# A minibinder against a Nitrospirales HEAT repeat protein

The binder covers a mostly helical surface of a HEAT repeat domain-containing protein from Nitrospirales, where leucines and methionines lie among polar and charged side chains. It is 75 residues long and meets this surface with two helices.

Target sequence: MYIKTDPKNSEGSSRTLLFHQDPDIRLDAALQLGGDTNRIADQRLALEALTTALEDPCSTVQEAVLQSLMRMSVKNG

Starting binder: SSSSSSSSSEKKEILKYIIKTIEARIERLEYIIEELKKDDYYYYDTAELIEYLMRRLKRLQRVLRVFKELFKEQQ

Co-folded model of the target and the binder:
Amino acid sequence: MYIKTDPKNSEGSSRTLLFHQDPDIRLDAALQLGGDTNRIADQRLALEALTTALEDPCSTVQEAVLQSLMRMSVKNG
Amino acid sequence: SSSSSSSSSEKKEILKYIIKTIEARIERLEYIIEELKKDDYYYYDTAELIEYLMRRLKRLQRVLRVFKELFKEQQ
Repeated sequence: MYIKTDPKNSEGSSRTLLFHQDPDIRLDAALQLGGDTNRIADQRLALEALTTALEDPCSTVQEAVLQSLMRMSVKNG
Repeated sequence: SSSSSSSSSEKKEILKYIIKTIEARIERLEYIIEELKKDDYYYYDTAELIEYLMRRLKRLQRVLRVFKELFKEQQ
């Protein structure tokens, strides 16, 4: 099931990444999840979604997911 | 010279979470693969499914090594 509007928060992006049918939209959601977040709960939600999406069938989504996980785990400078 | 901060401690906790989560997914894939092999019949489509799951497993193992190296470097 897909949410008709993609909220610009970790919850919306996580749902989009895991369930959206369009890999380009999933890719964008993966990149958004790797952005900065101020809330620990949002950070945990993003990490859970990103690690699940490491198994995304689309290789470009997989790569975006990996990049986002690395960004969250390594200081951004 | 750069200095460590509380942000560095938070990044270590993120790395631990990522590593633990990937390890759990690897363990689940290994379990599923072993269960498929136990069915006492090795049909063509079962072999293809096992091969597909093995490719996913290898990908996760490679990713896990990346994060374990990052974790070691931040210890």

All structures here are models, and every statement about binding comes from computation rather than measurement. Each mutant is made from and compared with the incumbent, the best design so far. Residues belong to the binder unless marked as the target's.

## Helix 1 and neighbouring helix 2 contacts

Y17T shortens a helix 1 residue that rests on target L47. The mutation is predicted to impair binding, and no reliable complex emerges. The starting interface may depend on the ring's cover of that leucine.

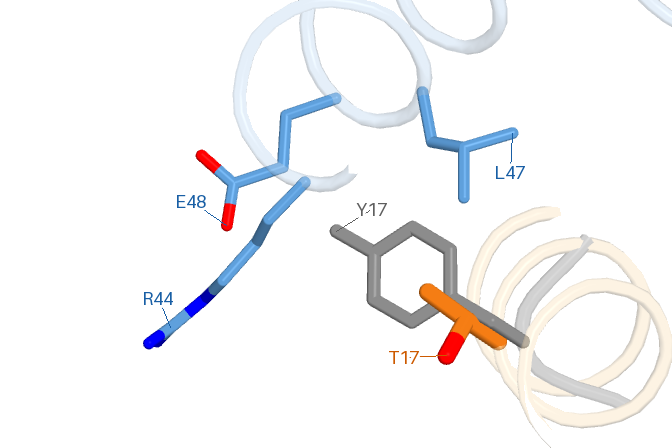
Y17T near target R44, L47 and E48, with the old side chain gray, the new one orange and target residues blue. Here and below, any dashes link polar atoms that lie close in one sampled model; the text goes by what most predictions agree on, which may be fewer bonds.

K11Q/R25N/R59H alters K11, lying against target V74 and K75, and two arginines: R25 hydrogen-bonds to target T52, and R59, on helix 2, to target Q62. Predicted binding is impaired. The binder's placement is uncertain, perhaps because shorter side chains cannot reach the arginines' partners.

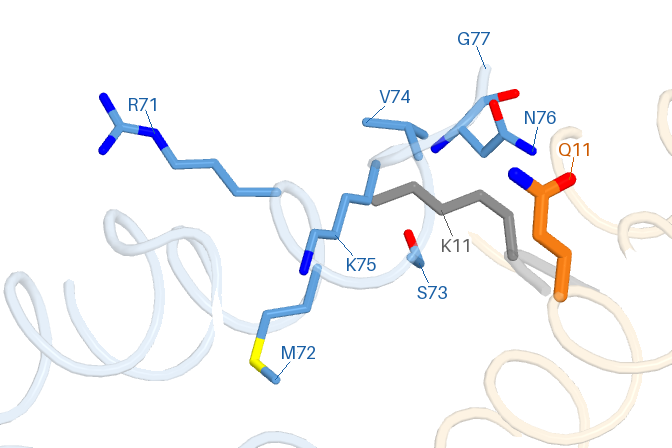
K11Q beside target S73, V74 and K75.

In helix 1, E10Y/L15Q/Y17N replaces residues that respectively graze target Q43 and contact target S73 and L47. Together they are predicted to impair binding greatly, leaving no dependable model. Lost nonpolar surface at 15 and 17 is a plausible cause.

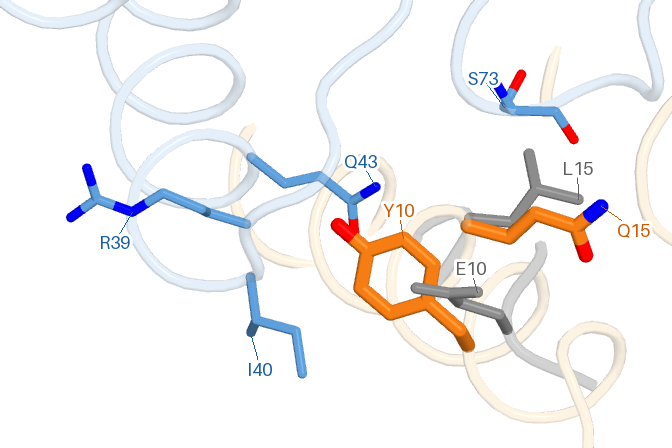
E10Y and L15Q, laid onto the incumbent's pose, near target Q43 and S73.

R25H/F67L/Q74N changes the arginine bonded to target T52, a helix 2 ring lying across target L66, L69, M70 and S73, and a glutamine bonded to the target's S73 backbone. A large impairment of binding is predicted. The complex is unresolved; leucine may underfill the ring's space, though its effect is not isolated.

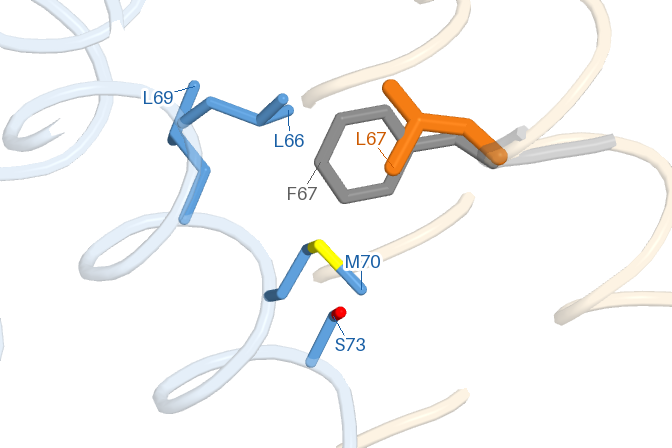
F67L on the incumbent's pose, among target L66, L69, M70 and S73.

S4N/K11Q/T21A involves a loop serine without lasting target contact, the lysine against target V74 and K75, and a helix 1 threonine on target T51. This mutant is predicted to improve binding and becomes the incumbent. Q11 hydrogen-bonds to the backbone of target S73 and V74, while A21 still meets target T51. The new bonds may help, but K11Q also appeared in an unfavorable mutant, so the accompanying mutations evidently matter.

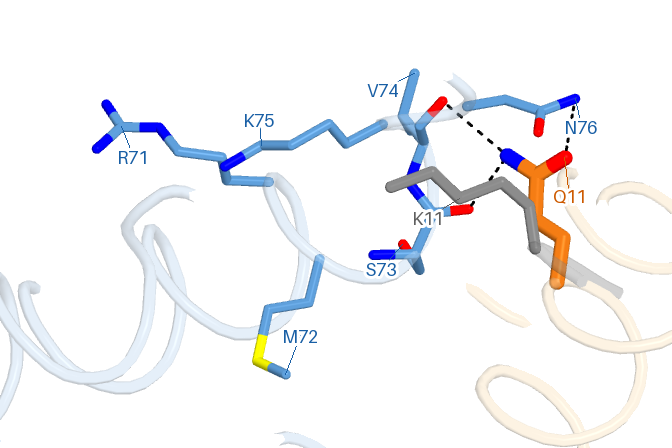
K11Q alongside the target stretch from R71 to N76.

## The hydrophobic centre and its borders

On helix 2, R56T/F67R/L70S replaces the salt-bridge partner of target E55, the ring over target L69 and M70, and a leucine against target V74. The combination is predicted to impair binding severely. No convincing arrangement is found, probably in part because charged and polar groups now face a nonpolar patch.

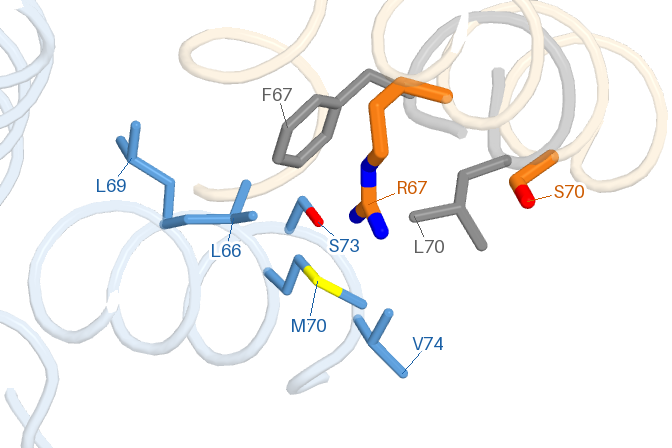
F67R and L70S, overlaid on the incumbent's pose, with target L66, L69, M70 and V74.

I18V/L60V trims I18, which reaches from helix 1 to target L47 and L69, and L60, which skims target E55 from helix 2. Computed binding is greatly impaired, and the fit is uncertain. Each valine has one carbon fewer, possibly leaving gaps.

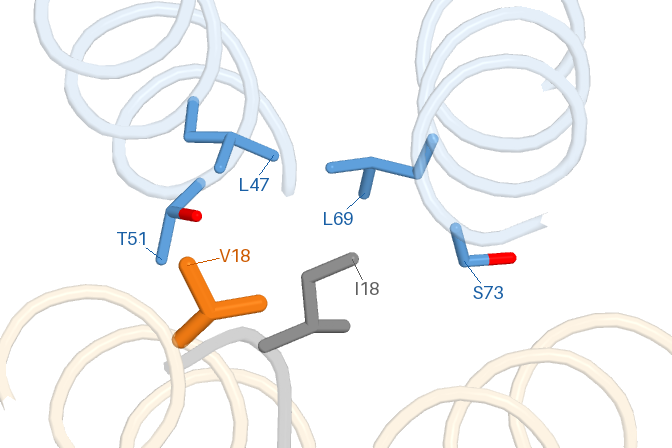
I18V with target L47, T51, L69 and S73.

I18L alone keeps the volume against target L47 and L69 but moves the side chain's branch. It too is predicted to impair binding sharply, yielding no trustworthy complex. The site appears to need isoleucine's shape as well as its hydrophobicity.

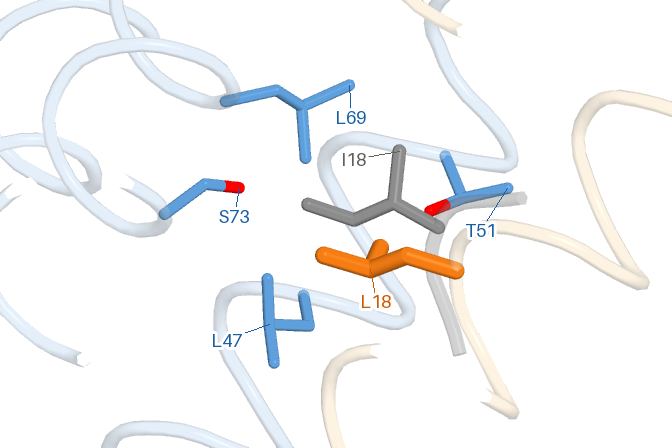
I18L facing target L47 and L69.

I22P/R25Y/L60F changes I22 and L60, in marginal contact with target L54 and E55 respectively, and R25, now bonded to the target's T51 backbone. The prediction is heavily impaired binding, with no settled placement. Proline may disrupt helix 1, and the two rings may crowd their neighbours.

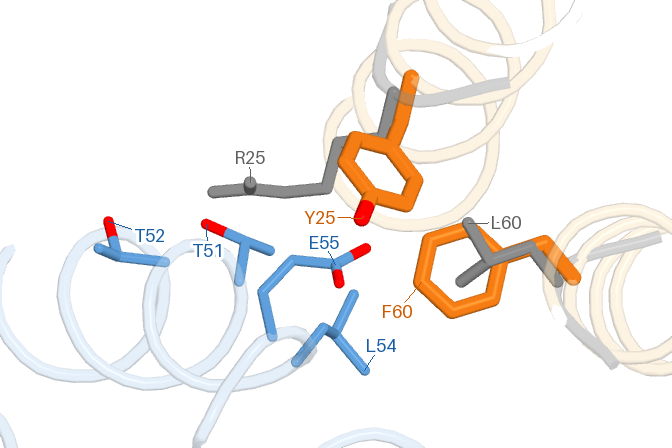
R25Y and L60F on the incumbent's pose, near target T51, T52, L54 and E55.

L15E puts an acid where leucine leans on target S73. This is predicted to impair binding. The new contacts cannot be assigned, but partly burying a carboxylate is likely to cost favorable interactions with water.

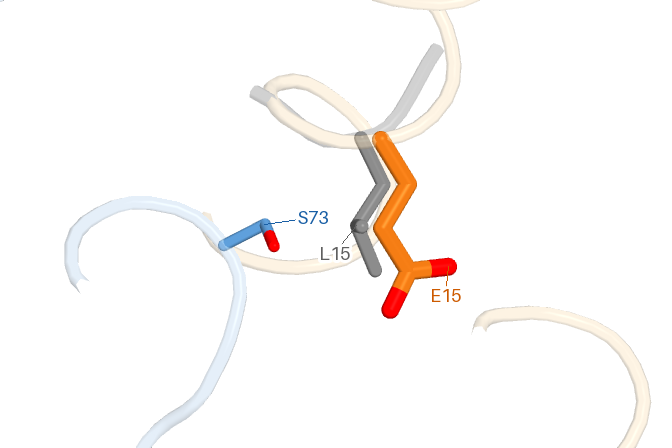
L15E next to target S73.

## The ends and flanks of the interface

S7H/L70W enlarges a helix 1 serine that brushes target N76 and the leucine on target V74. The pair is expected to impair binding. H7 remains peripheral, while W70 lies against target S73 and V74 and bonds to the former's backbone. Q11 loses its packing against target S73, but the contacts do not clearly explain the result.

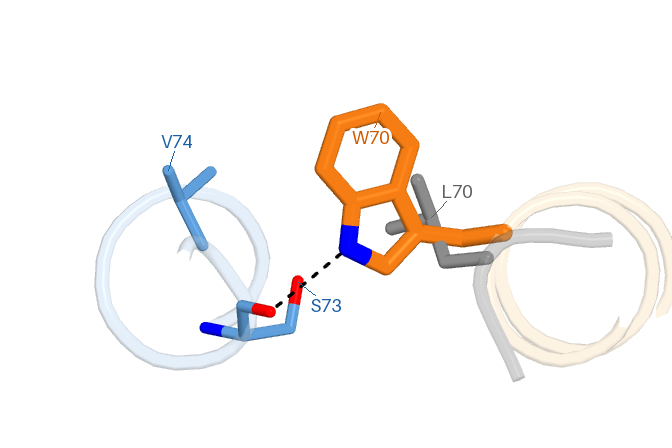
L70W beside target S73 and V74.

E10N/R56Y replaces a glutamate now just reaching target I40 and the arginine paired with target E55. These mutations are predicted to improve binding greatly, and both carry forward. N10 hydrogen-bonds to target Q43; Y56 bonds to the target's L54 backbone and rests against target Q62. Nearby, Y52 gains bonds to target Q62 and the target's P57 backbone, while R59 loses its bond to target Q62. The gain plausibly reflects this rearranged polar network, though neither mutation can be credited alone.

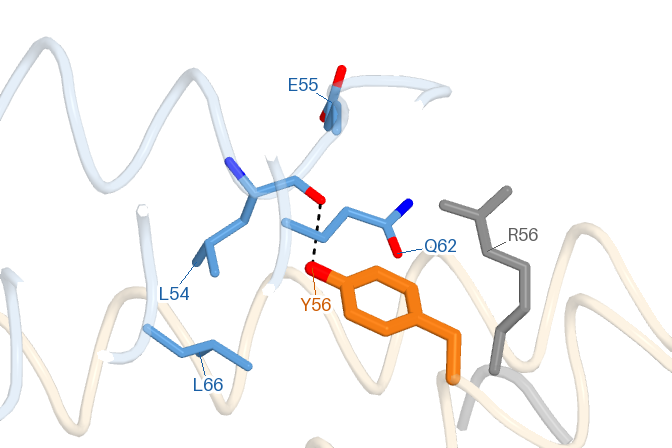
R56Y with target L54, E55, Q62 and L66.

I18M/R28A/R59L alters the isoleucine on target L47 and L69 and removes two salt bridges, R28 to target E55 and R59 to target E63. Modelled binding is strongly impaired, without a credible docking. Lost charge pairing and a changed shape at 18 could both contribute.

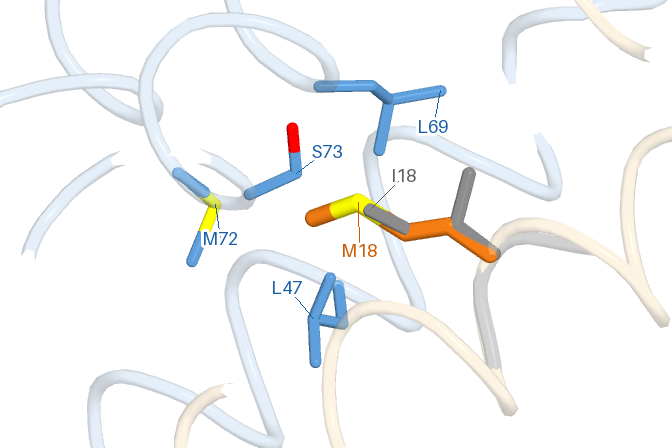
I18M, placed on the incumbent's pose, near target L47, L69, M72 and S73.

N10K/I22L/Y52F changes the asparagine bonded to target Q43, the isoleucine grazing target L54, and the tyrosine bonded to target P57 and Q62. It is predicted to impair binding substantially, and the bound geometry is unclear. Lost hydrogen bonds or altered packing at 22 could be responsible.

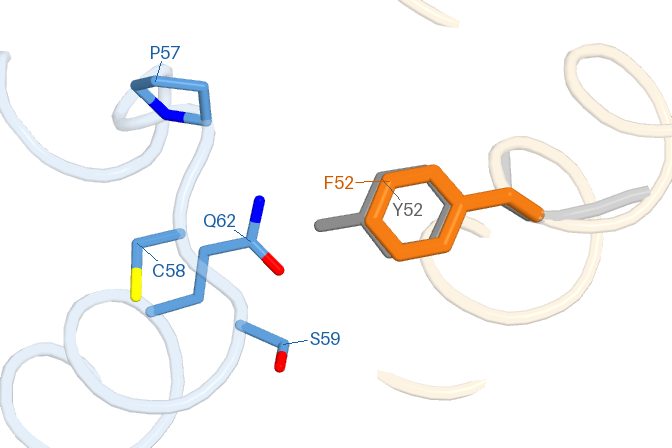
Y52F on the incumbent's pose, by target P57, C58, S59 and Q62.

## Along the target's leucines and P57 loop

V63D swaps the helix 2 valine on target L66 for aspartate. A major impairment of binding is predicted, and the binder cannot be placed reliably. The likely reasons are a charge against leucine and aspartate's poor helix propensity.

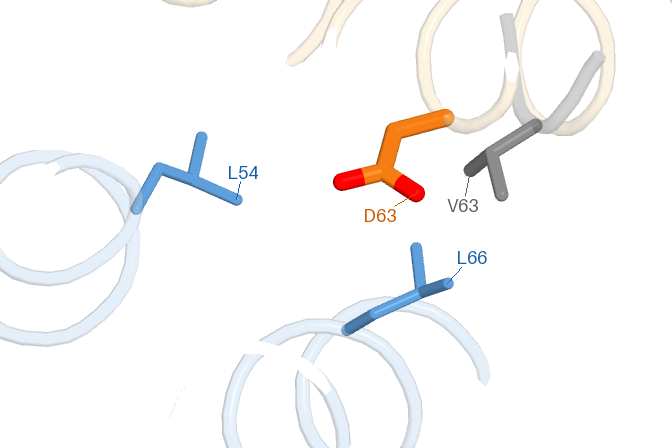
V63D near target L54 and L66.

I22L, now alone, reshapes the side chain that only brushes target L54. The change is predicted to impair binding greatly. L22 contacts target L54 more fully, yet Y52 loses its bond to the target's P57 backbone. Leucine may shift how the helices sit, and this mutation could suffice to explain N10K/I22L/Y52F.

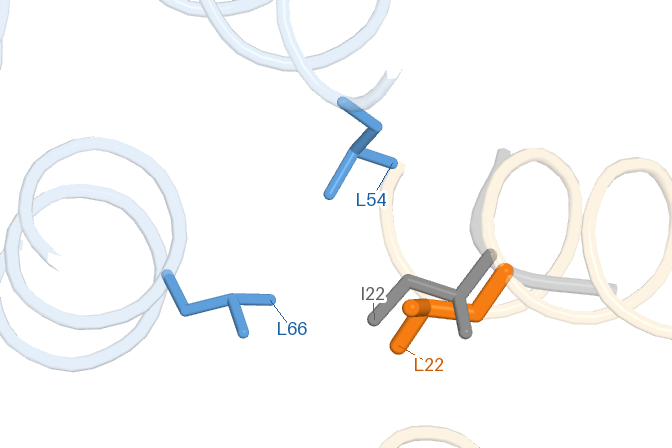
I22L with target L54 and L66.

Y52K replaces the helix 2 tyrosine that bonds to target Q62 and the target's P57 backbone. Lysine is predicted to improve binding, giving a new incumbent. It keeps only the backbone bond, so the contacts do not explain the gain; its charge might suit this acidic region of the target.

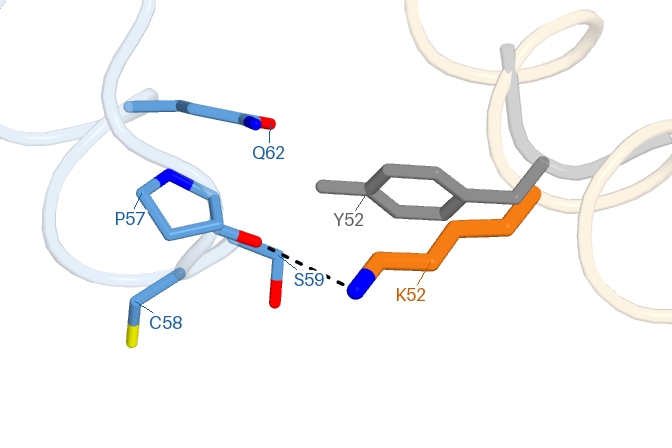
Y52K beside target P57, C58, S59 and Q62.

Y17T returns in this background, where the tyrosine covers target L47 and T51. Predicted binding is essentially unchanged, and the incumbent stays. T17 still contacts target L47, although K52 loses its backbone bond. Contacts acquired elsewhere may make the ring less necessary than it was at the start.

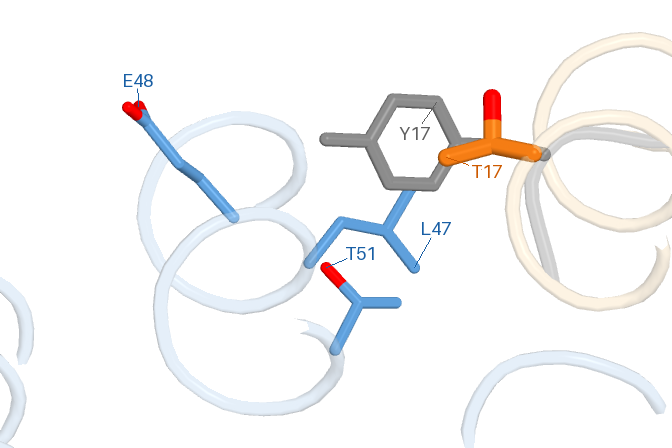
Y17T near target L47, E48 and T51.

## The whole interface

The best design carries S4N/E10N/K11Q/T21A/Y52K/R56Y, which together are predicted to improve binding greatly over the start. Its interface is modelled with confidence.

Final binder: SSSNSSSSSNQKEILKYIIKAIEARIERLEYIIEELKKDDYYYYDTAELIEKLMRYLKRLQRVLRVFKELFKEQQ

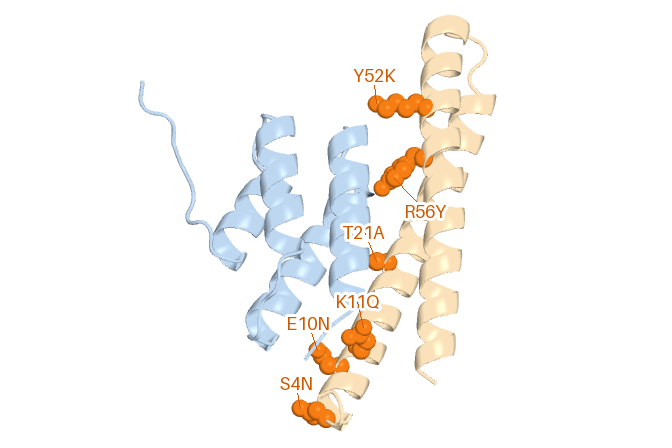
The final complex, with the target pale blue, the binder pale orange and side chains that differ from the start as orange spheres.

The predictions favor a closely fitted nonpolar centre: I14 and I18 on target L47, I18 and F67 on target L69, L60 and V63 on target L66, V66 and F67 on target M70, and L15 against target S73. Positions 18 and 22 prefer isoleucine even over leucine, whereas 17 tolerates tyrosine or threonine in the final background.

Around this centre, the favored design has neutral hydrogen-bonding side chains: N10 to target Q43, Q11 to the target's S73 backbone and Y56 to its L54 backbone, although each arrived with other mutations. Positive side chains complete the rim, with R25 and R28 at target E55, R59 at target E63 and K52 at the target's P57 backbone.

The predictions argue against acids at 15 or 63 and, from combined mutations only, against replacing F67 or those arginines. They also caution against judging a mutation by its own new contacts, since a side chain can gain some while predicted binding worsens.